# Antibody variants against an actinomycete PLAT domain protein

The target is a PLAT domain-containing protein from Actinomycetes, possibly a single domain of it. The site is a set of strands and neighbouring loops that presents tryptophans, a histidine, several small residues and many acidic side chains.

Target sequence: MMELNAESAIKAGGWDPRYAVTLAVAVQDGVAAALVDTNGDEADIDLDEYVRGPDGEWQEAGSGSADDQGTHWSWQMVSIWGRTSPGRTVEIEYLGVSHSTVALETGWWLFIAPSTDDSDALPRRIQR

Starting antibody Fv: VH: QITLKESGPTLVKPTQTLTLTCTFSGFSLNTVGIAVSWIRQPPGKALEWLASIDADNFTSYNPSLKSRLTVTKDTSKNQVVLTMTNMDPVDTATYYCARRYFDRLDYWGQGTLVTVSS VL: DIQMTQSPSSLSTSVGDRVTITCRASQDISKYLAWYQQKPGKAPKLLIYDATSLQSGVASRFSGSGSGTDFTFTISSLQPEDVATYFCQQSWSWNWTFGQGTKLEIK

A model of the two together, with the target as the first chain:
């Protein structure tokens, strides 16, 4: 069973480890995602989404290009990401519940949660 | 009323770049769970998903074609633009844009046939 | 890629008959399968999503069943306007893939 972290996200996404850099990783129960700077120059950022398969391995559910902030809905998870000062706490609201995450040394942060069948709302950053 | 319409050239020479525009109305690309997708269908063959783009410029591409595809949008014009490089006769197909509503394609344009030949 | 295999590739039957088309996925896709109807010269029309859910405005003679890898599309009583090609599509991954289609004709 592979843990999804900065190093394994490069392998899981099939990125070239000579150039690709993991910006952020989030894991929540049976879903996970990674933001990957595919070339090391932050010009091409991908959000890679994974679901834990029945064999316990992370299976890629999709990949797409992301800007330096955004949100995304898929049937498997909701994602919200952005960039701020390293170490800064970011507060997120999703389905009426408050969550927090921390910007990594890269300055990037990522929050995910499993999506609902009806897909009501996207997560949003709480401004304090 | 939700509508989508594809526009662009109908004849392209091999190696040229195809640019298609999808003009839509009746929905906003800024709505959660909404995207515009491009799908093509070679004559007599299966549909093939090409790309999608949503509100935050989040774009996803068919992995086998990713190096050849670019999707952009102009929200003020309700337009999405597909660019596909290095066209080949095997790329001859009817090209559709469609609204993605969460995990399904619920409204489609009429399609435009693009022929790639010398 | 998730491969979607439809059966049969073509089918000829009579008005009023029950029509059954199957779709098999190369991996477990849970309930995330859609069925489309495409009439000659027209764009596809969504009929069924999430394997069993009928799209708004679609006639009740159309239905879908299945989960996992094996799915079935049914027309309970074939009507003349149902002459079309029918496609399944998996939405488990963002790399959406379609079945090759089943061409339905009337004898």
């Amino acid at each position: 069973m592979m843990e999804l972290n900065a190093e394994s996200a490069i392998k899981a996404g099939g990125w070239d480890p000579r150039y690709a850099v993991t910006l952020a990783v989030a894991v929540q129960d049976g879903v996970a995602a990674a933001l990957v700077d595919t070339n090391g120059d932050e010009a091409d950022i991908d959000l890679d989404e994974y679901v834990r398969g029945p064999d316990g391995e992370w299976q890629e559910a999709g990949s797409g290009s992301a800007d330096d902030q955004g949100t995304h809905w898929s049937w498997q998870m909701v994602s919200i990401w952005g960039r701020t000062s390293p170490g800064r706490t970011v507060e997120i609201e999703y389905l009426g519940v408050s969550h927090s995450t921390v910007a990594l040394e890269t300055g990037w942060w990522l929050f995910i949660a499993p999506s609902t069948d009806d897909s009501d709302a996207l997560p949003r950053r709480i401004q304090r | 009323q939700i509508t989508l319409k594809e526009s662009g050239p109908t004849l392209v020479k091999p190696t040229q770049t195809l640019t298609l525009t999808c003009t839509f109305s009746g929905f906003s690309l800024n709505t959660v769970g909404i995207a515009v997708s491009w799908i093509r269908q070679p004559p007599g063959k299966a549909l093939e998903w090409l790309a999608s783009i949503d509100a935050d410029n989040f774009t996803s591409y068919n992995p086998s074609l990713k190096s050849r595809l670019t999707v952009t949008k102009d929200t003020s014009k309700n337009q999405v633009v597909l660019t596909m490089t290095n066209m080949d006769p095997v790329d001859t197909a009817t090209y559709y844009c469609a609204r993605r509503y969460f995990d399904r394609l619920d409204y489609w344009g009429q399609g435009t046939l693009v022929t790639v030949s010398s | 890629d998730i491969q979607m295999t439809q059966s049969p590739s073509s089918l000829s039957t009579s008005v009023g008959d029950r029509v059954t088309i199957t779709c098999r996925a190369s991996q477990d896709i849970s309930k995330y399968l859609a069925w489309y109807q495409q009439k000659p010269g027209k764009a596809p029309k969504l009929l069924i999503y999430d394997a069993t859910s009928l799209q708004s405005g679609v006639a009740s003679r159309f239905s879908g069943s299945g989960s996992g890898t094996d799915f079935t599309f049914t027309i309970s009583s074939l009507q003349p306007e149902d002459v079309a090609t029918y496609f399944c599509q998996q939405s488990w991954s963002w790399n959406w893939t379609f079945g090759q289609g089943t061409k339905l004709e009337i004898k």

All structures here are computed, and each mutation's effect is inferred from how a model judges the interface, not measured. Residues are numbered sequentially along each chain, not by an antibody scheme. Each mutant is made from and compared with the reference, the best design so far.

## Heavy-chain CDR-H2 and the strands around target His72

The first mutant combines heavy-chain D54E and F58L. Asp54 only grazes target Thr71, while Phe58 lies against target Leu47, Gly64, Ser65, Ala66, His72 and Trp81. The pair comes out ahead in the prediction and becomes the reference. Glu54 brushes target His72 and Trp73, and Leu58 keeps target Leu47, Gly64 and His72. These contacts do not explain the gain, and neither mutation can be credited alone.

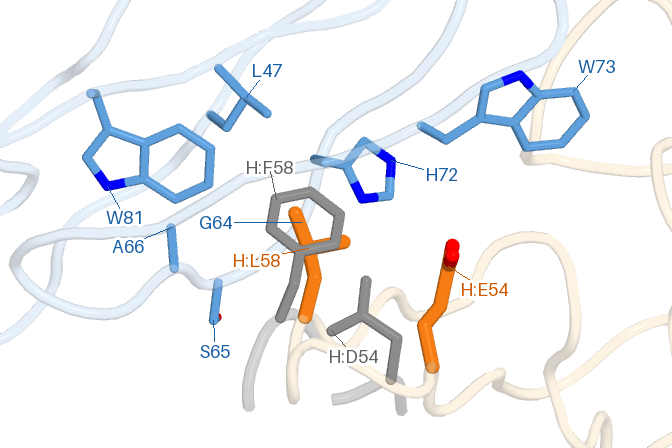
Heavy-chain D54E and F58L near target Leu47, His72, Trp73 and Trp81, with old side chains gray, new ones orange and target residues blue. The close-ups each come from a single predicted structure, whose polar contacts are dashed; the text follows the consensus of the predictions, so the two can differ.

Heavy-chain T59K changes a residue whose backbone hydrogen-bonds to that of target Ser65. Predicted affinity is higher, and the mutation is kept. Lys59 makes the same bond and nothing more, so the benefit may come from longer-range attraction to the acidic site.

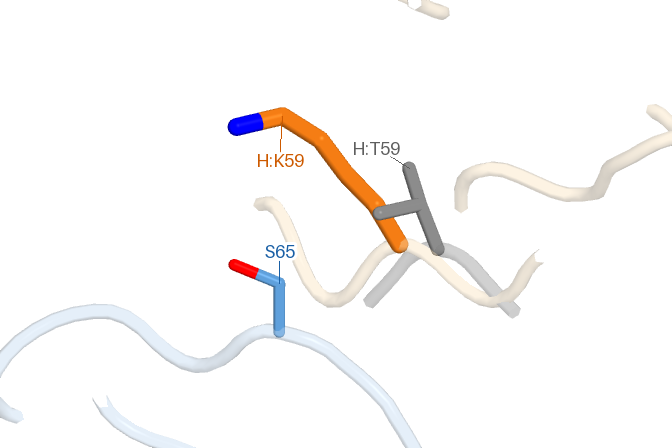
Heavy-chain T59K beside target Ser65.

Heavy-chain E54R replaces a glutamate that, in the current reference, hydrogen-bonds to target His72. The mutant falls far behind in the prediction and is dropped. Arg54 rests on that histidine and bonds to the backbone of target Thr71, while heavy-chain Val32 loses contact with both. The long, positive side chain probably suits this spot less than an acid that can accept a hydrogen bond.

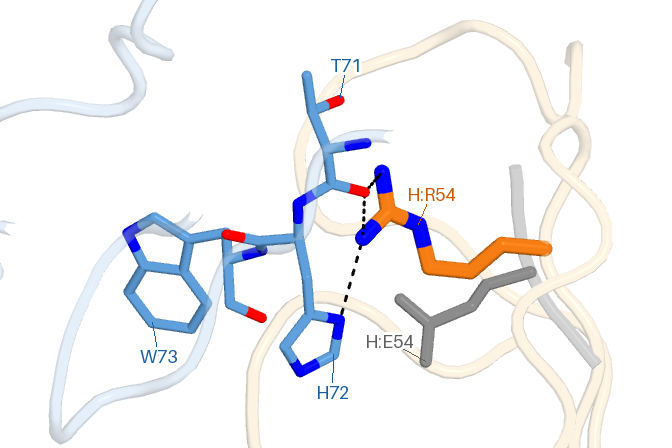
Heavy-chain E54R with target Thr71, His72 and Trp73.

## The loops around target Trp73 and Trp75

Heavy-chain F102R removes a CDR-H3 ring that touches target Trp73 and Ser119. Predicted affinity is about the same, so the reference stands. Arg102 still lies on target Trp73, bonds to the Ser119 backbone and forms a salt bridge with Asp120. The cost of taking these polar groups out of water may cancel their benefit.

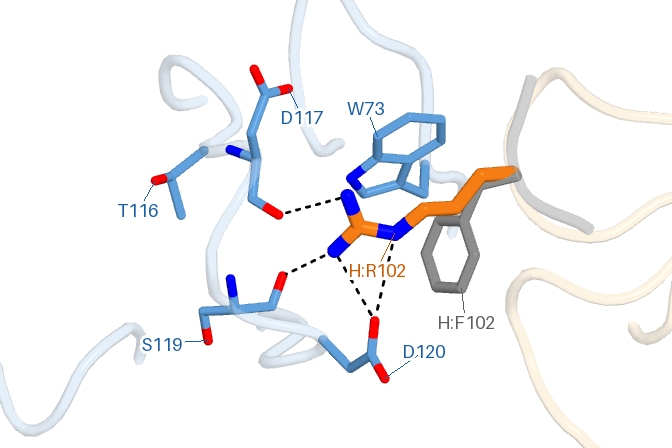
Heavy-chain F102R with target Trp73, Ser119 and Asp120.

Light-chain W92K and W94Y change two CDR-L3 tryptophans. Trp92 covers target Gln59, Ala61 and Trp75, and Trp94 covers target Glu49, Ala61, Gly62, Ser63 and His72; both also make backbone hydrogen bonds. The pair is predicted to destabilize the complex greatly and is discarded. The model cannot place this mutant reliably, so its contacts are unknown. Loss of broad aromatic packing at one or both positions is a plausible cause.

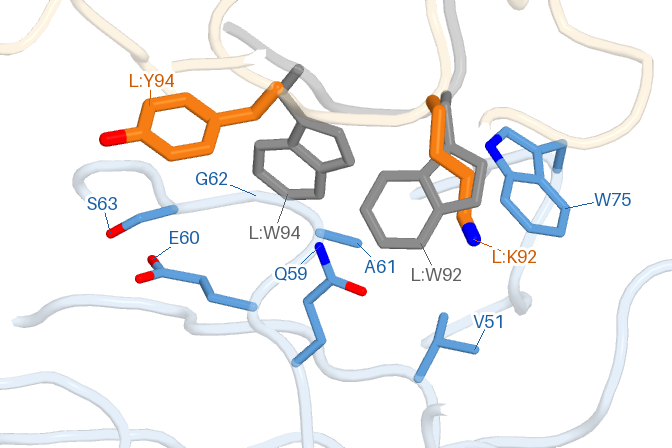
Light-chain W92K and W94Y laid onto the reference pose, near target Gln59, Ala61, Gly62 and Trp75.

Heavy-chain G33V adds a side chain in CDR-H1, where glycine scarcely reaches target Trp73. It is predicted to stabilize the complex and joins the reference. Val33 sits against target Trp73 and Asp120, although the backbone of light-chain Ser91 loses its bond to target Trp75. The small hydrophobic group probably fills empty space beside the tryptophan ring.

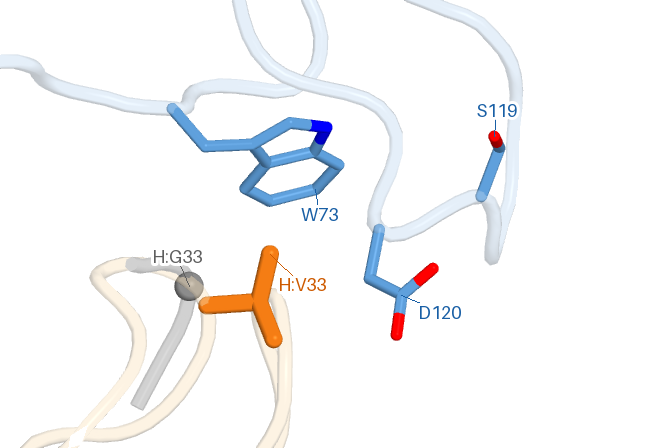
Heavy-chain G33V with target Trp73, Ser119 and Asp120.

## CDR-H2 and CDR-L3 along the strands

The next mutant carries heavy-chain D56H and L58M. Asp56 touches target Gly70 and bonds to the Thr71 backbone, while Leu58 now contacts target Leu47, Gly64, Ala66, His72 and Trp81. Predicted affinity is lower, and neither mutation is kept. His56 finds no steady partner, Met58 trades target Trp81 for Ser65, and heavy-chain Asn57 loses its bond to target Asp67. The lost hydrogen bonds may matter, but the two mutations cannot be separated.

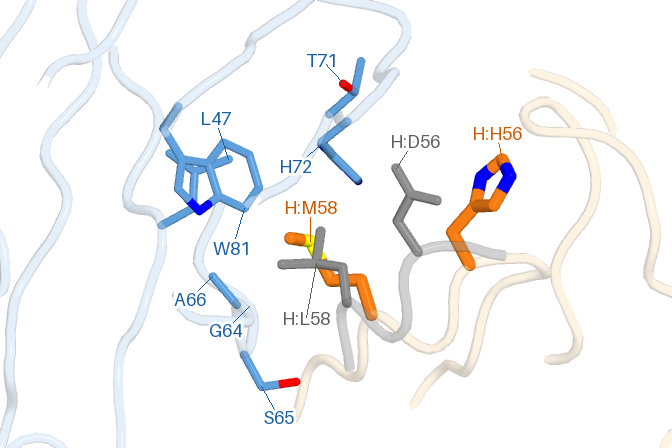
Heavy-chain D56H and L58M with target Leu47, Thr71, His72 and Trp81.

Heavy-chain N57Q is paired with light-chain W94R. Asn57 hydrogen-bonds to target Asp67, and Trp94 lies across target Ala61 to Ser63, also touching Glu49 and His72. This mutant comes out far behind in the prediction and is set aside. Gln57 touches target Asp67 without the bond. Arg94 gains a salt bridge to target Glu49 and bonds to His72 and the Gly62 backbone, while heavy-chain Glu54 loses its own bond to that histidine. The new polar contacts apparently cannot replace the ring, the lost bonds, or both.

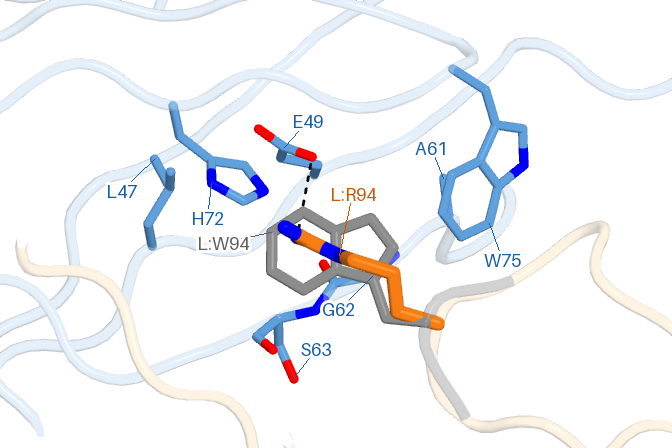
Light-chain W94R with target Glu49, Ala61, Gly62, His72 and Trp75.

## Heavy-chain packing at target Trp73 and Leu47

Heavy-chain D103I alters a CDR-H3 aspartate resting on target Trp73. The prediction is essentially level, and Asp103 stays. Ile103 reaches both target Trp73 and Trp75, so extra hydrophobic contact here seems to bring little net benefit.

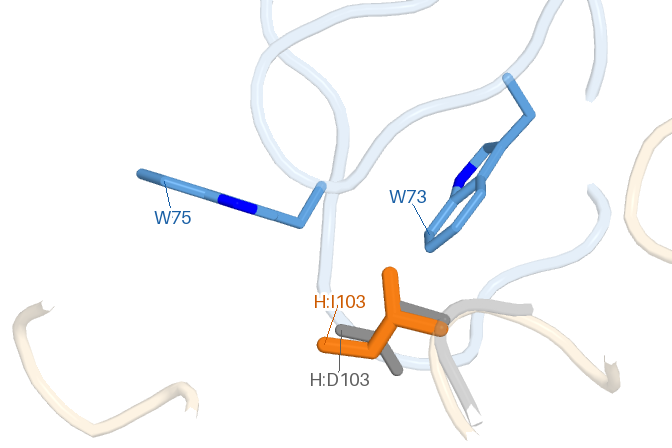
Heavy-chain D103I with target Trp73 and Trp75.

Heavy-chain L58I moves a branch in the side chain that sits against target Leu47, Gly64, Ala66, His72 and Trp81. The change is predicted to destabilize the complex, so leucine remains. Ile58 keeps all those contacts except target Leu47, and the hydrogen bond to target His72 passes from heavy-chain Glu54 to Asp56. Since the two side chains are the same size, shape is the likely cause: branching next to the backbone may shift the loop.

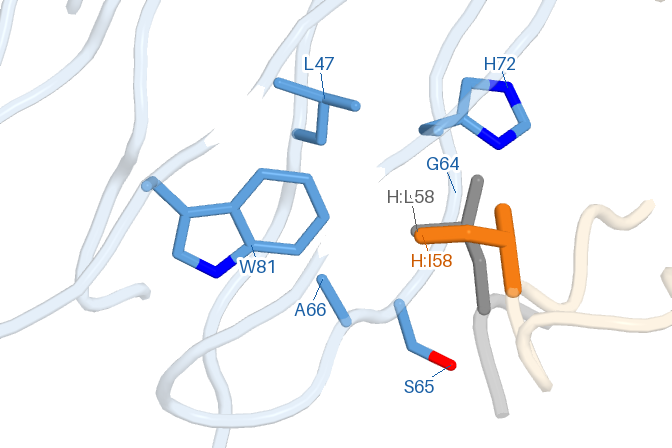
Heavy-chain L58I with target Leu47, Gly64, Ala66, His72 and Trp81.

Heavy-chain F102Y adds a hydroxyl to the ring now touching target Trp73, Asp118 and Ser119. Predicted affinity hardly moves, and the reference is unchanged. Tyr102 stays on target Trp73 and hydrogen-bonds to the backbone and side chain of Ser119. As with arginine, bonds to this loop may merely replace bonds to water.

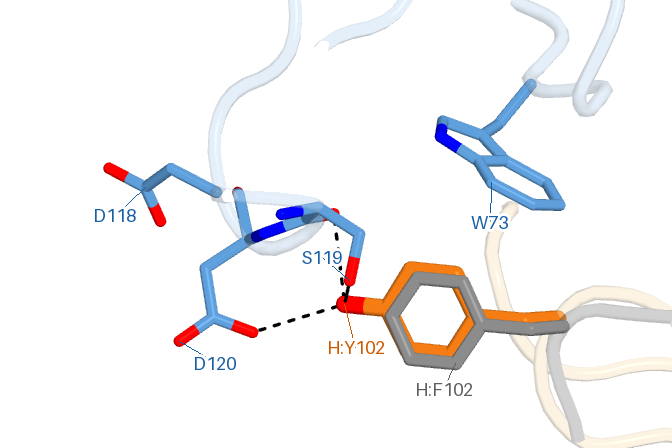
Heavy-chain F102Y with target Trp73, Asp118 and Ser119.

## The target's acidic loop and the neighbouring strands

Light-chain K31R and W92S come together. Lys31 forms a salt bridge with target Asp117, and Trp92 lies against target Val51, Gln59, Ala61 and Trp75. The mutant comes out behind in the prediction and is not kept. Arg31 preserves the salt bridge, and Ser92 retains the backbone bonds to target Trp75 and Gln76 but none of the packing. The missing ring is the likelier cause, though it is not tested alone.

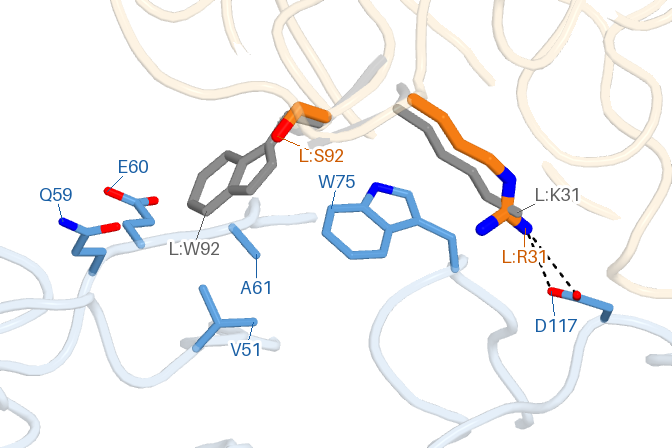
Light-chain K31R and W92S with target Val51, Gln59, Trp75 and Asp117.

Heavy-chain T31K changes a residue that only skims target Leu122. The prediction shows no clear difference, so Thr31 stays. Lys31 makes no lasting contact, which suggests a peripheral position where added positive charge does little.

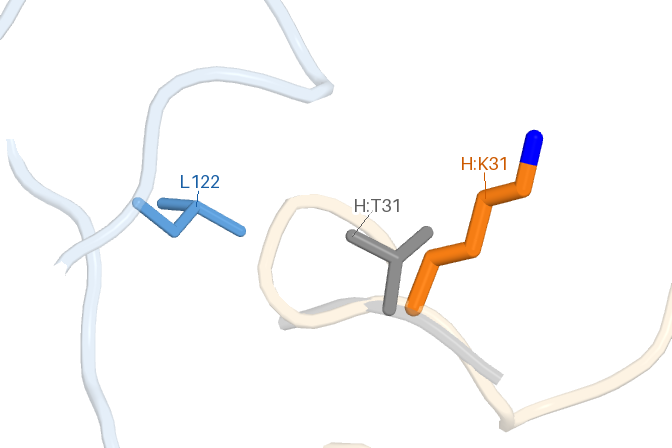
Heavy-chain T31K near target Leu122.

Heavy-chain D56Q accompanies light-chain W94H. Asp56 contacts target Gly70 and Thr71, and Trp94 spans target Glu49, Ala61 to Ser63, and His72. Predicted affinity is much lower, and the reference holds. The antibody shifts on the target, with Gln56 just brushing target Thr71 and His72, and His94 contacting only target Ala61 and Trp75. The smaller ring may be unable to span the strands, though the lost Asp56 bond could also contribute.

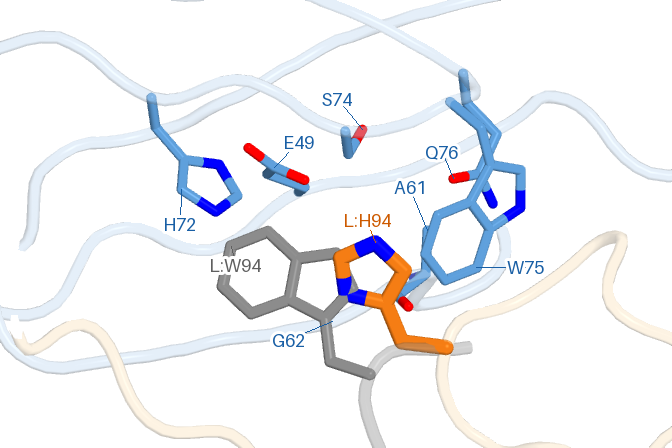
Light-chain W94H with target Glu49, Ala61, His72 and Trp75.

## The whole interface

The best design of the series carries heavy-chain G33V, D54E, F58L and T59K, with the light chain unchanged. It comes out far ahead of the start in the prediction, and its interface is modelled with confidence.

Final design: VH: QITLKESGPTLVKPTQTLTLTCTFSGFSLNTVVIAVSWIRQPPGKALEWLASIEADNLKSYNPSLKSRLTVTKDTSKNQVVLTMTNMDPVDTATYYCARRYFDRLDYWGQGTLVTVSS VL: DIQMTQSPSSLSTSVGDRVTITCRASQDISKYLAWYQQKPGKAPKLLIYDATSLQSGVASRFSGSGSGTDFTFTISSLQPEDVATYFCQQSWSWNWTFGQGTKLEIK

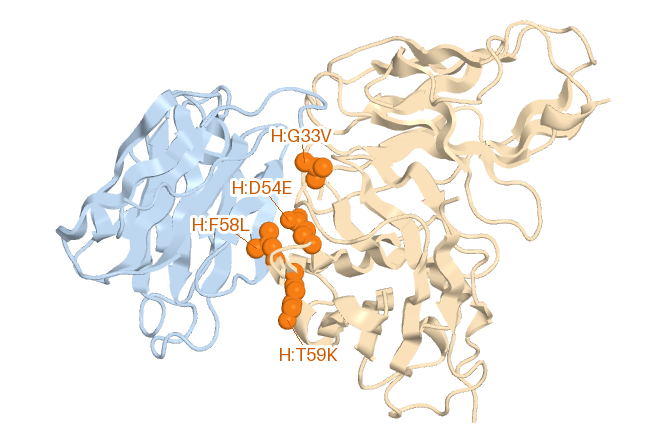
The final complex, with the target pale blue, the antibody pale orange and the side chains that differ from the start as orange spheres.

The predictions favor broad aromatic packing from light-chain Trp92 and Trp94, around target Ala61. Every mutant that replaces either has lower predicted affinity, although each carries two mutations. On the heavy chain, they favor valine over glycine at 33 against target Trp73, leucine over isoleucine at 58 against target Leu47, and lysine over threonine at 59.

The favored polar arrangement has heavy-chain Glu54 bonding to target His72. Heavy-chain Asp56 and Asn57, which bond to target Thr71 and Asp67, also look worth keeping, on the evidence of paired mutations only. Heavy-chain positions 31, 102 and 103 tolerate the substitutions tried without gaining from them.

The predictions argue against arginine at heavy-chain 54, branching next to the backbone at heavy-chain 58, and trading the light-chain tryptophans for smaller or charged residues. Although the site is acidic, they favor close-fitting side chains more consistently than added positive charge or extra hydrogen bonds.